# Mutations in a nanobody against a cyanobacterial DUF1822 protein

The target is a DUF1822 family protein from Cyanophyceae, possibly a single domain of it.

Target sequence: MILVVAFTPENDKEMNMLVEVRPTSGQIYLPPNLQLMALDEEGAVLMEAQTRSSNNFIQLQFSGFPGECFTVKVALGNISVSENFVI

The site spans several strands and adjoining loops. Its nonpolar residues include Leu46, Met47, Phe62, Phe65 and Phe70, and its acidic residues include Glu10, Glu14, Asp40, Glu48 and Glu68.

Starting nanobody (VHH): QVQLVESGGGSVQAGGSLRLSCAASGKDLSNYAFGWFRQAPGKEREGVAALFGSGGSTYYADSVKGRFTVSLDNAKNTVYLQMNSLKPEDTALYYCAAGQPRLSKRWDVDDVDYWGQGTQVTVSA

Folding the sequences together gives this model.
Amino acid sequence: MILVVAFTPENDKEMNMLVEVRPTSGQIYLPPNLQLMALDEEGAVLMEAQTRSSNNFIQLQFSGFPGECFTVKVALGNISVSENFVI
Amino acid sequence: QVQLVESGGGSVQAGGSLRLSCAASGKDLSNYAFGWFRQAPGKEREGVAALFGSGGSTYYADSVKGRFTVSLDNAKNTVYLQMNSLKPEDTALYYCAAGQPRLSKRWDVDDVDYWGQGTQVTVSA
Repeated sequence: MILVVAFTPENDKEMNMLVEVRPTSGQIYLPPNLQLMALDEEGAVLMEAQTRSSNNFIQLQFSGFPGECFTVKVALGNISVSENFVI
Repeated sequence: QVQLVESGGGSVQAGGSLRLSCAASGKDLSNYAFGWFRQAPGKEREGVAALFGSGGSTYYADSVKGRFTVSLDNAKNTVYLQMNSLKPEDTALYYCAAGQPRLSKRWDVDDVDYWGQGTQVTVSA
């Protein structure tokens, strides 16, 4: 599966983050029960989404100021991957 | 495309409690932060409390910390504001609001995408 993180201006002060998980090339659907989370600087969950049966993708959208940090966590069963980002 | 309907306002004596309710409806409600603003006569609308996402991150204005609690019932798509130890200074029109979640956990008027119509809370001495 592929993690995409896009940063775009929301206004003159803030950035909009789009965080998306897509299937690997050649696959149509994500596995069920895949969890996608955005965590704040304190490690608390700001947003989350979970796949059901036939998701082509899942995504989160939120805003922040340049210099703020967040973590993206993708989990399936007992396996998870985390990546740290700075706006 | 998000609609917010407040209820539960009324009059109460100082030291009393009230619980406000905000029924949310619309598309992609899980993508929003929900919370409350208030506007007292002659004052600007101010953020009171907000709940950011399913992780339970919250905002509270300093004037209400320890007295007010925001919560969400996901099954009913309803946001609550439990207001305890009410003071006359809490008298205001209370608005439910929804906006995109923010890392700063800021709860300002400019961040709101959708407003309710407001419910009056009056606290007598």

The binder meets this site mainly through its CDR2 and CDR3 loops. Numbering is sequential along each chain and follows no antibody scheme. All structures are models, and every binding outcome is a prediction drawn from them, not a measurement.

## 1. Positions 102, 104 and 105

Glutamine in place of Arg102, arginine in place of Ser104 and histidine in place of Lys105 are together expected to reduce affinity. This CDR3 mutant has no reliable pose, but it may suffer from losing the salt bridges of Arg102 to target Glu10 and Glu14 and of Lys105 to target Asp40. The starting sequence remains the working design.

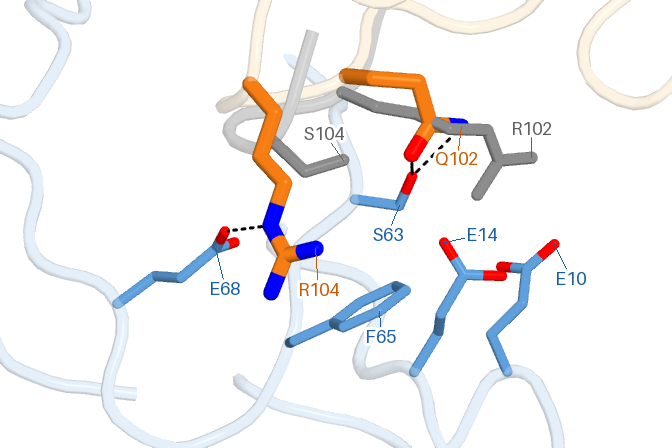
Gln102 and Arg104 (orange) replace the old side chains (gray) near target Glu10, Glu14 and Phe65 (blue). In every panel, a dashed line is a polar contact in that particular model; the text follows the consensus of the predictions, so the two can differ.

## 2. Positions 54, 57 and 102

With tyrosine in place of Ser54, threonine in place of Ser57 and tyrosine in place of Arg102, the mutant comes out far behind in the prediction. Its placement is uncertain. Losing the charge of Arg102, or the hydrogen bond from Ser54 to target Glu48, could contribute.

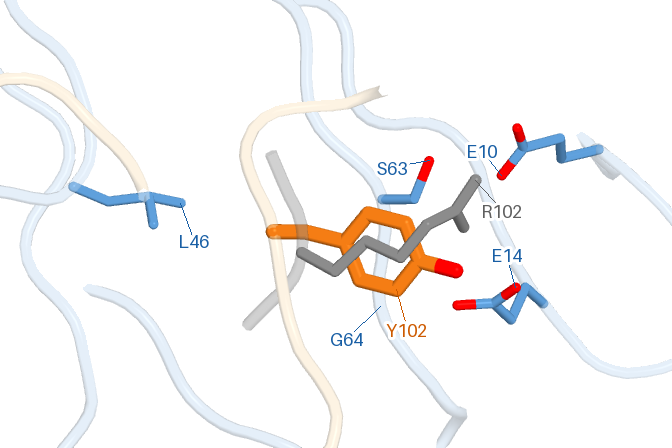
Tyr102, overlaid on the earlier pose, with target Glu10, Glu14 and Ser63.

## 3. Positions 57 and 103

Leucine in place of Ser57 and asparagine in place of Leu103 are expected to hurt greatly, and no dependable pose emerges. In the working design, Leu103 of CDR3 nestles among target residues including Leu46, Phe62 and Phe70. A polar amide probably suits these neighbors poorly, although its effect is not isolated.

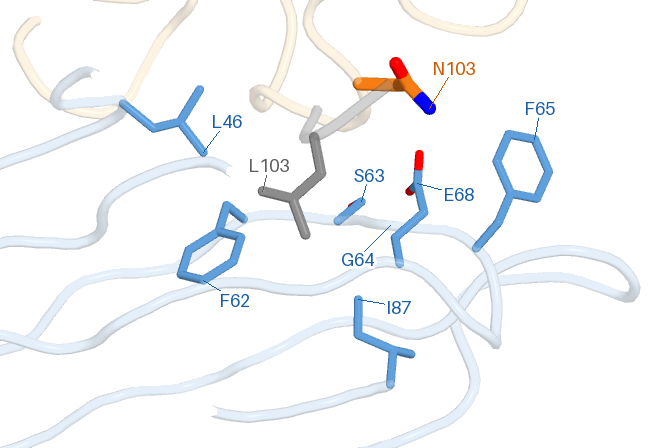
Asn103, overlaid on the earlier pose, with target Leu46, Phe62 and Glu68.

## 4. Position 57

Valine in place of Ser57 is expected to enhance affinity and enters the working design. In CDR2, serine grazes target Asp40, Ala44 and Val45, whereas valine grazes Ala44, Val45 and Leu46. Valine may suit these nonpolar neighbors, but the contacts do not clearly explain the gain. Some are even lost, including the backbone hydrogen bond from binder Gly55 to target Val45.

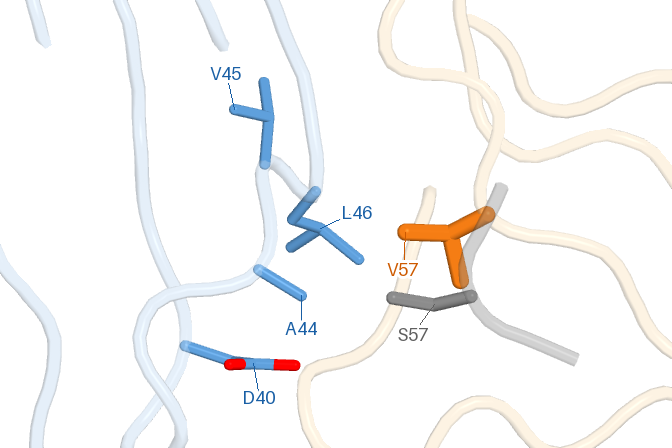
Valine in place of Ser57, with target Asp40, Ala44, Val45 and Leu46.

## 5. Positions 52, 104 and 106

The mutant with leucine in place of Phe52, threonine in place of Ser104 and phenylalanine in place of Arg106 is expected to be a stronger binder. All three mutations are carried forward.

Where serine only brushes target Glu68, threonine hydrogen-bonds to it and packs against both Glu68 and Phe65. Phe106 keeps contact with target Phe65 but forfeits the Glu14 salt bridge, and position 52 still only skims target Leu46. Elsewhere, binder Ser54 and Val57 engage target Leu46 more closely, while Arg102 loses its bridge to target Glu10. Threonine is a plausible contributor, but the effects cannot be separated here.

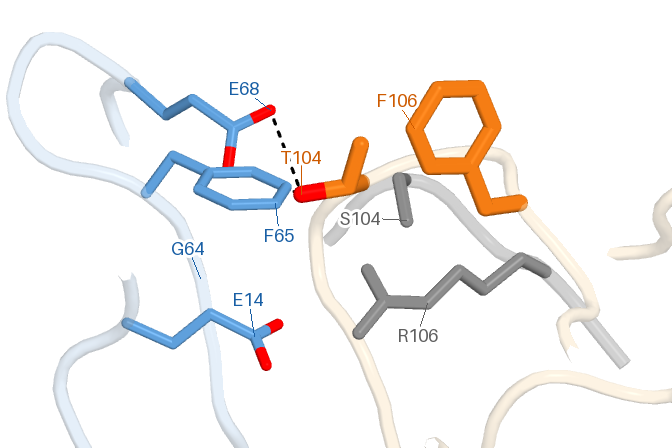
Mutant Thr104 and Phe106 with target Glu14, Phe65 and Glu68.

## 6. Position 104

Proline in place of Thr104 is expected to reduce affinity sharply. The mutant cannot be placed reliably. Proline lacks the hydroxyl and backbone NH that could bond to target Glu68, and it may also distort CDR3.

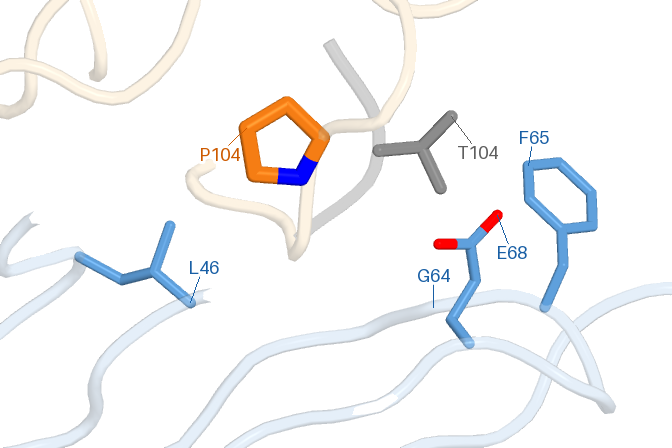
Proline in place of Thr104, with target Gly64, Phe65 and Glu68.

## 7. Position 104

Isoleucine in place of Thr104 falls far behind in the prediction, with no trustworthy pose. It keeps threonine's branching but is larger and has no hydroxyl, suggesting that nonpolar packing cannot replace the hydrogen bond to target Glu68.

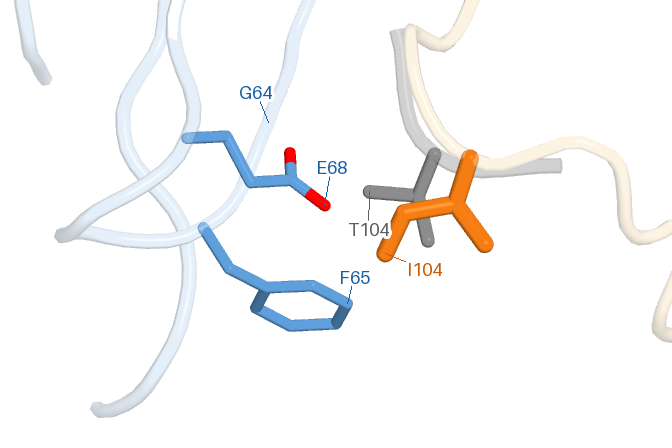
Isoleucine in place of Thr104, with target Gly64, Phe65 and Glu68.

## 8. Position 103

Tyrosine in place of Leu103 is expected to give a much weaker binder. Its pose is unresolved, but the space leucine fills among target Asp40, Leu46, Glu68 and Phe70 may not admit a long, rigid ring.

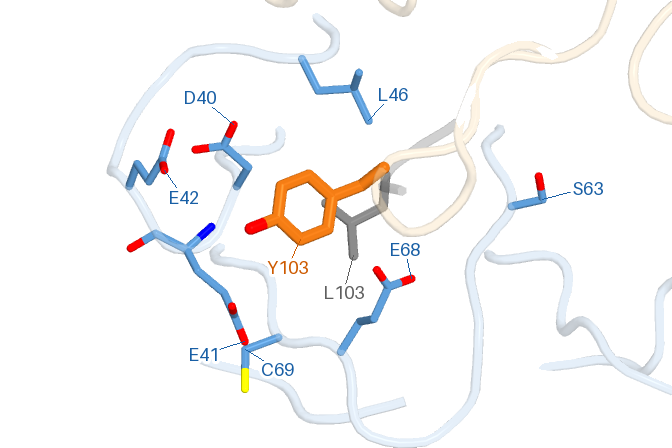
Tyr103, overlaid on the earlier pose, with target Asp40, Leu46 and Glu68.

## 9. Positions 55, 104 and 106

Leucine in place of Gly55, leucine in place of Thr104 and tyrosine in place of Phe106 are expected to hurt severely. Without a dependable pose, the cause is open. Leu104 lacks a hydroxyl for target Glu68, and a side chain at 55 may disturb glycine's backbone hydrogen bond to target Leu46.

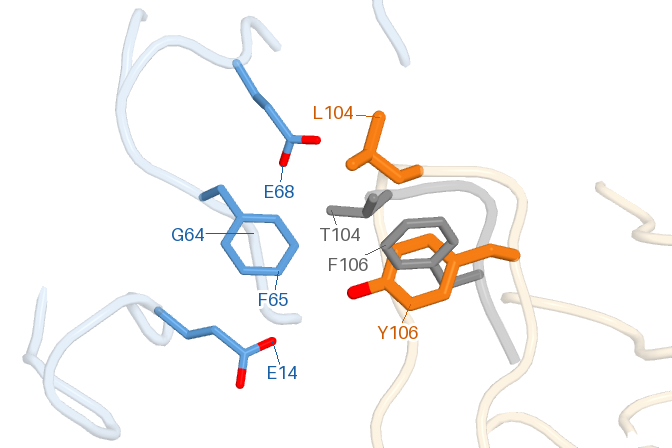
Mutant Leu104 and Tyr106 with target Glu14, Phe65 and Glu68.

## 10. Positions 56 and 103

Serine in place of Gly56 with phenylalanine in place of Leu103 comes out far behind in the prediction, and its placement is uncertain. Gly56 makes only glancing contact with target Val45 and Leu46. As with tyrosine, a ring at 103 may fit poorly, though serine could also constrain CDR2.

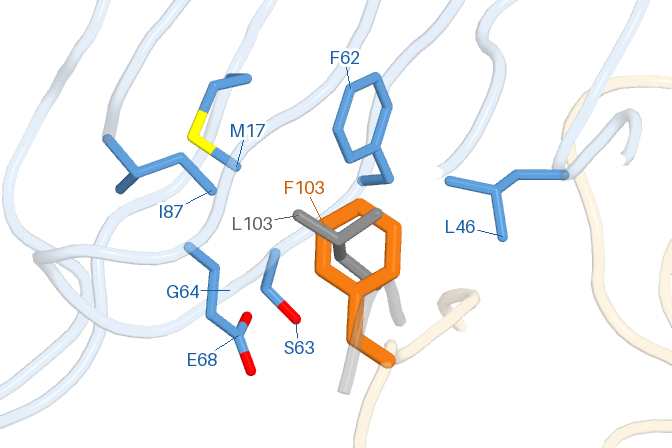
Phenylalanine in place of Leu103, with target Leu46, Phe62 and Glu68.

## 11. Positions 53 and 104

With serine in place of Gly53 and glutamate in place of Thr104, affinity is expected to drop steeply. No reliable pose results. Gly53 lightly touches target Leu46 and Met47, while glutamate at 104 would bring a negative charge beside target Glu68, a possible source of repulsion.

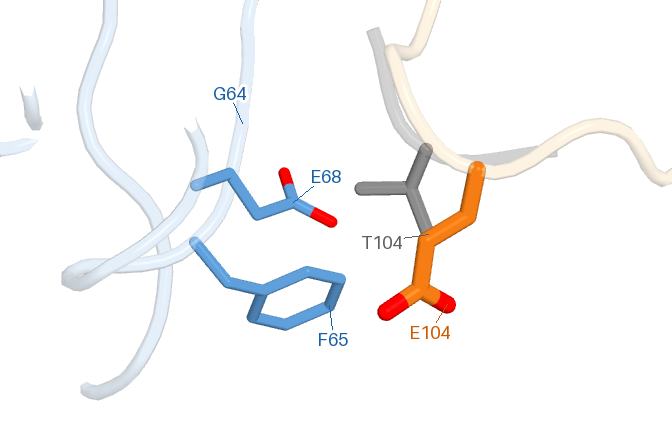
Glutamate in place of Thr104, with target Gly64, Phe65 and Glu68.

## 12. Positions 55 and 101

Glutamine in place of Gly55 and glutamate in place of Pro101 are expected to weaken binding greatly, leaving the pose undetermined. Gly55 and Pro101 form backbone hydrogen bonds with target Leu46 and Ser63, respectively, and the proline rests against target Met47 and Phe62. Either replacement may disrupt the loop shape behind these contacts.

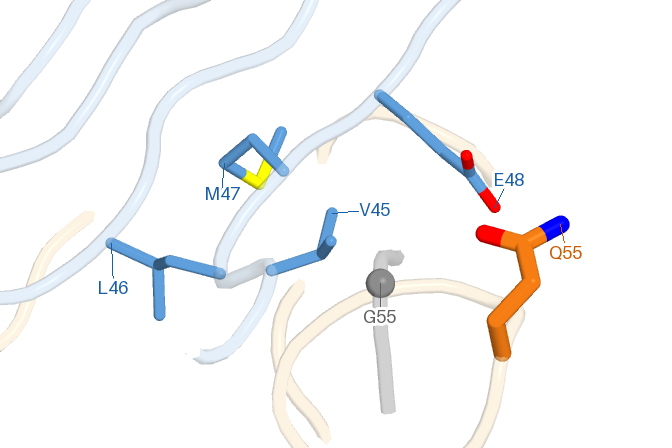
Gln55, overlaid on the earlier pose, with target Val45, Leu46, Met47 and Glu48.

## 13. Position 106

Arginine in place of Phe106 is expected to help, and this reversion is kept. Arginine restores the salt bridge to target Glu14 while still lying against Phe65, so it serves both a charged and a nonpolar neighbor. Mutant 5 therefore probably gains despite its phenylalanine.

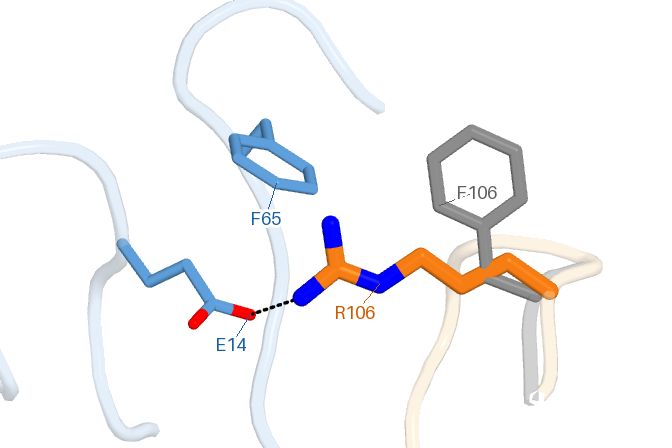
Arginine in place of Phe106, with target Glu14 and Phe65.

## 14. Position 100

Arginine in place of Gln100 comes out about level in the prediction, so glutamine stays. This CDR3 position keeps its contacts with target Asn16 and Phe62 but trades a hydrogen bond to Ser63 for a salt bridge to Glu10. The changes may offset each other.

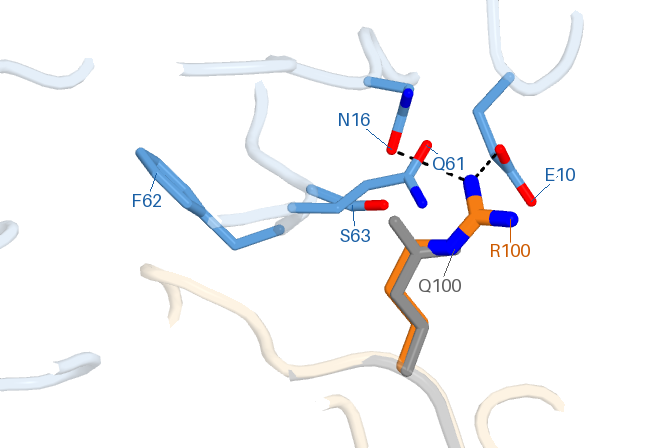
Arginine in place of Gln100, with target Glu10, Asn16, Phe62 and Ser63.

## 15. Positions 52 and 57

Arginine in place of Leu52 and serine in place of Val57 are expected to enhance affinity, and both join the working design. Where leucine only skims target Leu46, arginine packs against it and forms a salt bridge with Asp40. Serine exchanges valine's packing on target Ala44 and Leu46 for a backbone hydrogen bond to Val45. Together, the new contacts apparently outweigh the losses, which include the packing of binder Gln100 and Pro101 against target Phe62.

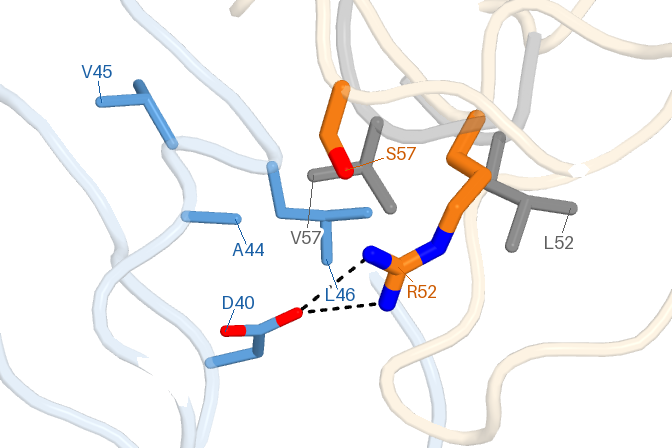
Mutant Arg52 and Ser57 with target Asp40, Ala44, Val45 and Leu46.

## 16. Position 55

Arginine in place of Gly55 is expected to make a far weaker binder. It gains a salt bridge to target Glu48, and binder Arg102 regains one to target Glu10, but glycine's backbone hydrogen bond to target Leu46 disappears. The backbone geometry that glycine permits seems to matter more than the added charge pairs.

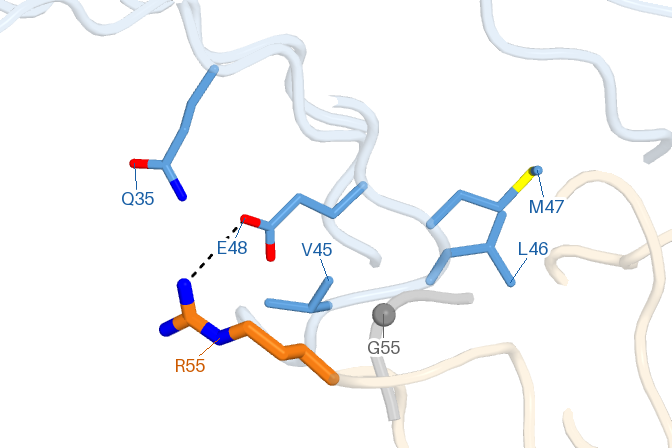
Arginine in place of Gly55, with target Val45, Leu46 and Glu48.

## 17. Positions 52 and 100

Tyrosine in place of Arg52 with arginine in place of Gln100 lands far behind in the prediction. Tyrosine makes no stable target contact, so the bridge to target Asp40 is gone, and binder Ser54, Gly55 and Ser57 lose their backbone bonds to target Leu46 and Val45. Arg100 bridges to target Glu10, as it does in mutant 14 with little effect, making position 52 the likelier cause.

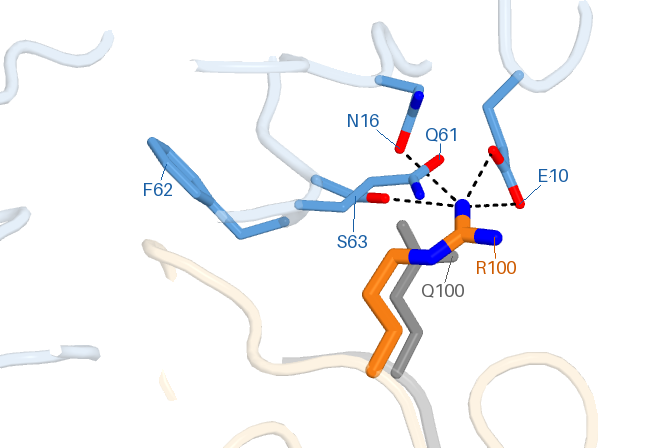
Arginine in place of Gln100, with target Glu10, Asn16, Phe62 and Ser63.

## What the target favors

Mutant 15 is the best design overall, with a confidently modeled interface and a large predicted advantage over the start. Its net mutations are arginine in place of Phe52 and threonine in place of Ser104.

Final sequence: QVQLVESGGGSVQAGGSLRLSCAASGKDLSNYAFGWFRQAPGKEREGVAALRGSGGSTYYADSVKGRFTVSLDNAKNTVYLQMNSLKPEDTALYYCAAGQPRLTKRWDVDDVDYWGQGTQVTVSA

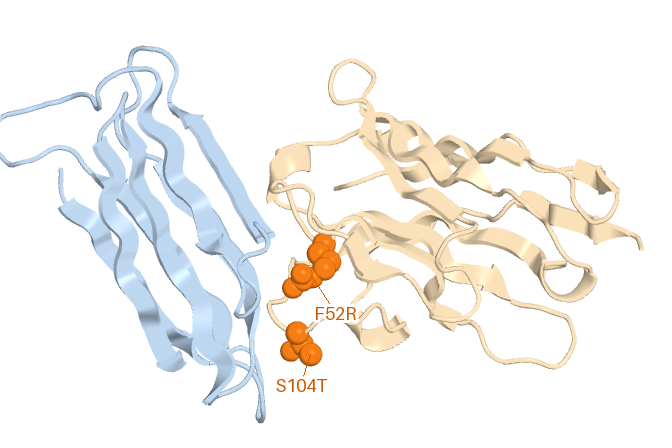
The final complex, with the target pale blue, the binder pale orange and side chains that differ from the start as orange spheres.

The predictions favor a binder that pairs backbone with backbone: Ser54, Gly55 and Ser57 with target Val45 and Leu46, and Pro101 and Leu103 with target Ser63. They prefer aliphatic leucine at 103, against target Leu46, Phe62 and Phe70, and a small hydroxyl-bearing threonine at 104, beside target Glu68. Around this core, they favor basic side chains facing the target's acids: Arg52 with Asp40, Arg102 and Arg106 with Glu14, and Lys105 with Glu42. Position 100 accepts glutamine or arginine.

The predictions disfavor bulky residues at 55, rings or a polar amide at 103, and proline, larger nonpolar residues or an acid at 104, although several of these appear only in combined mutants. They also argue against gaining a salt bridge at the expense of backbone pairing.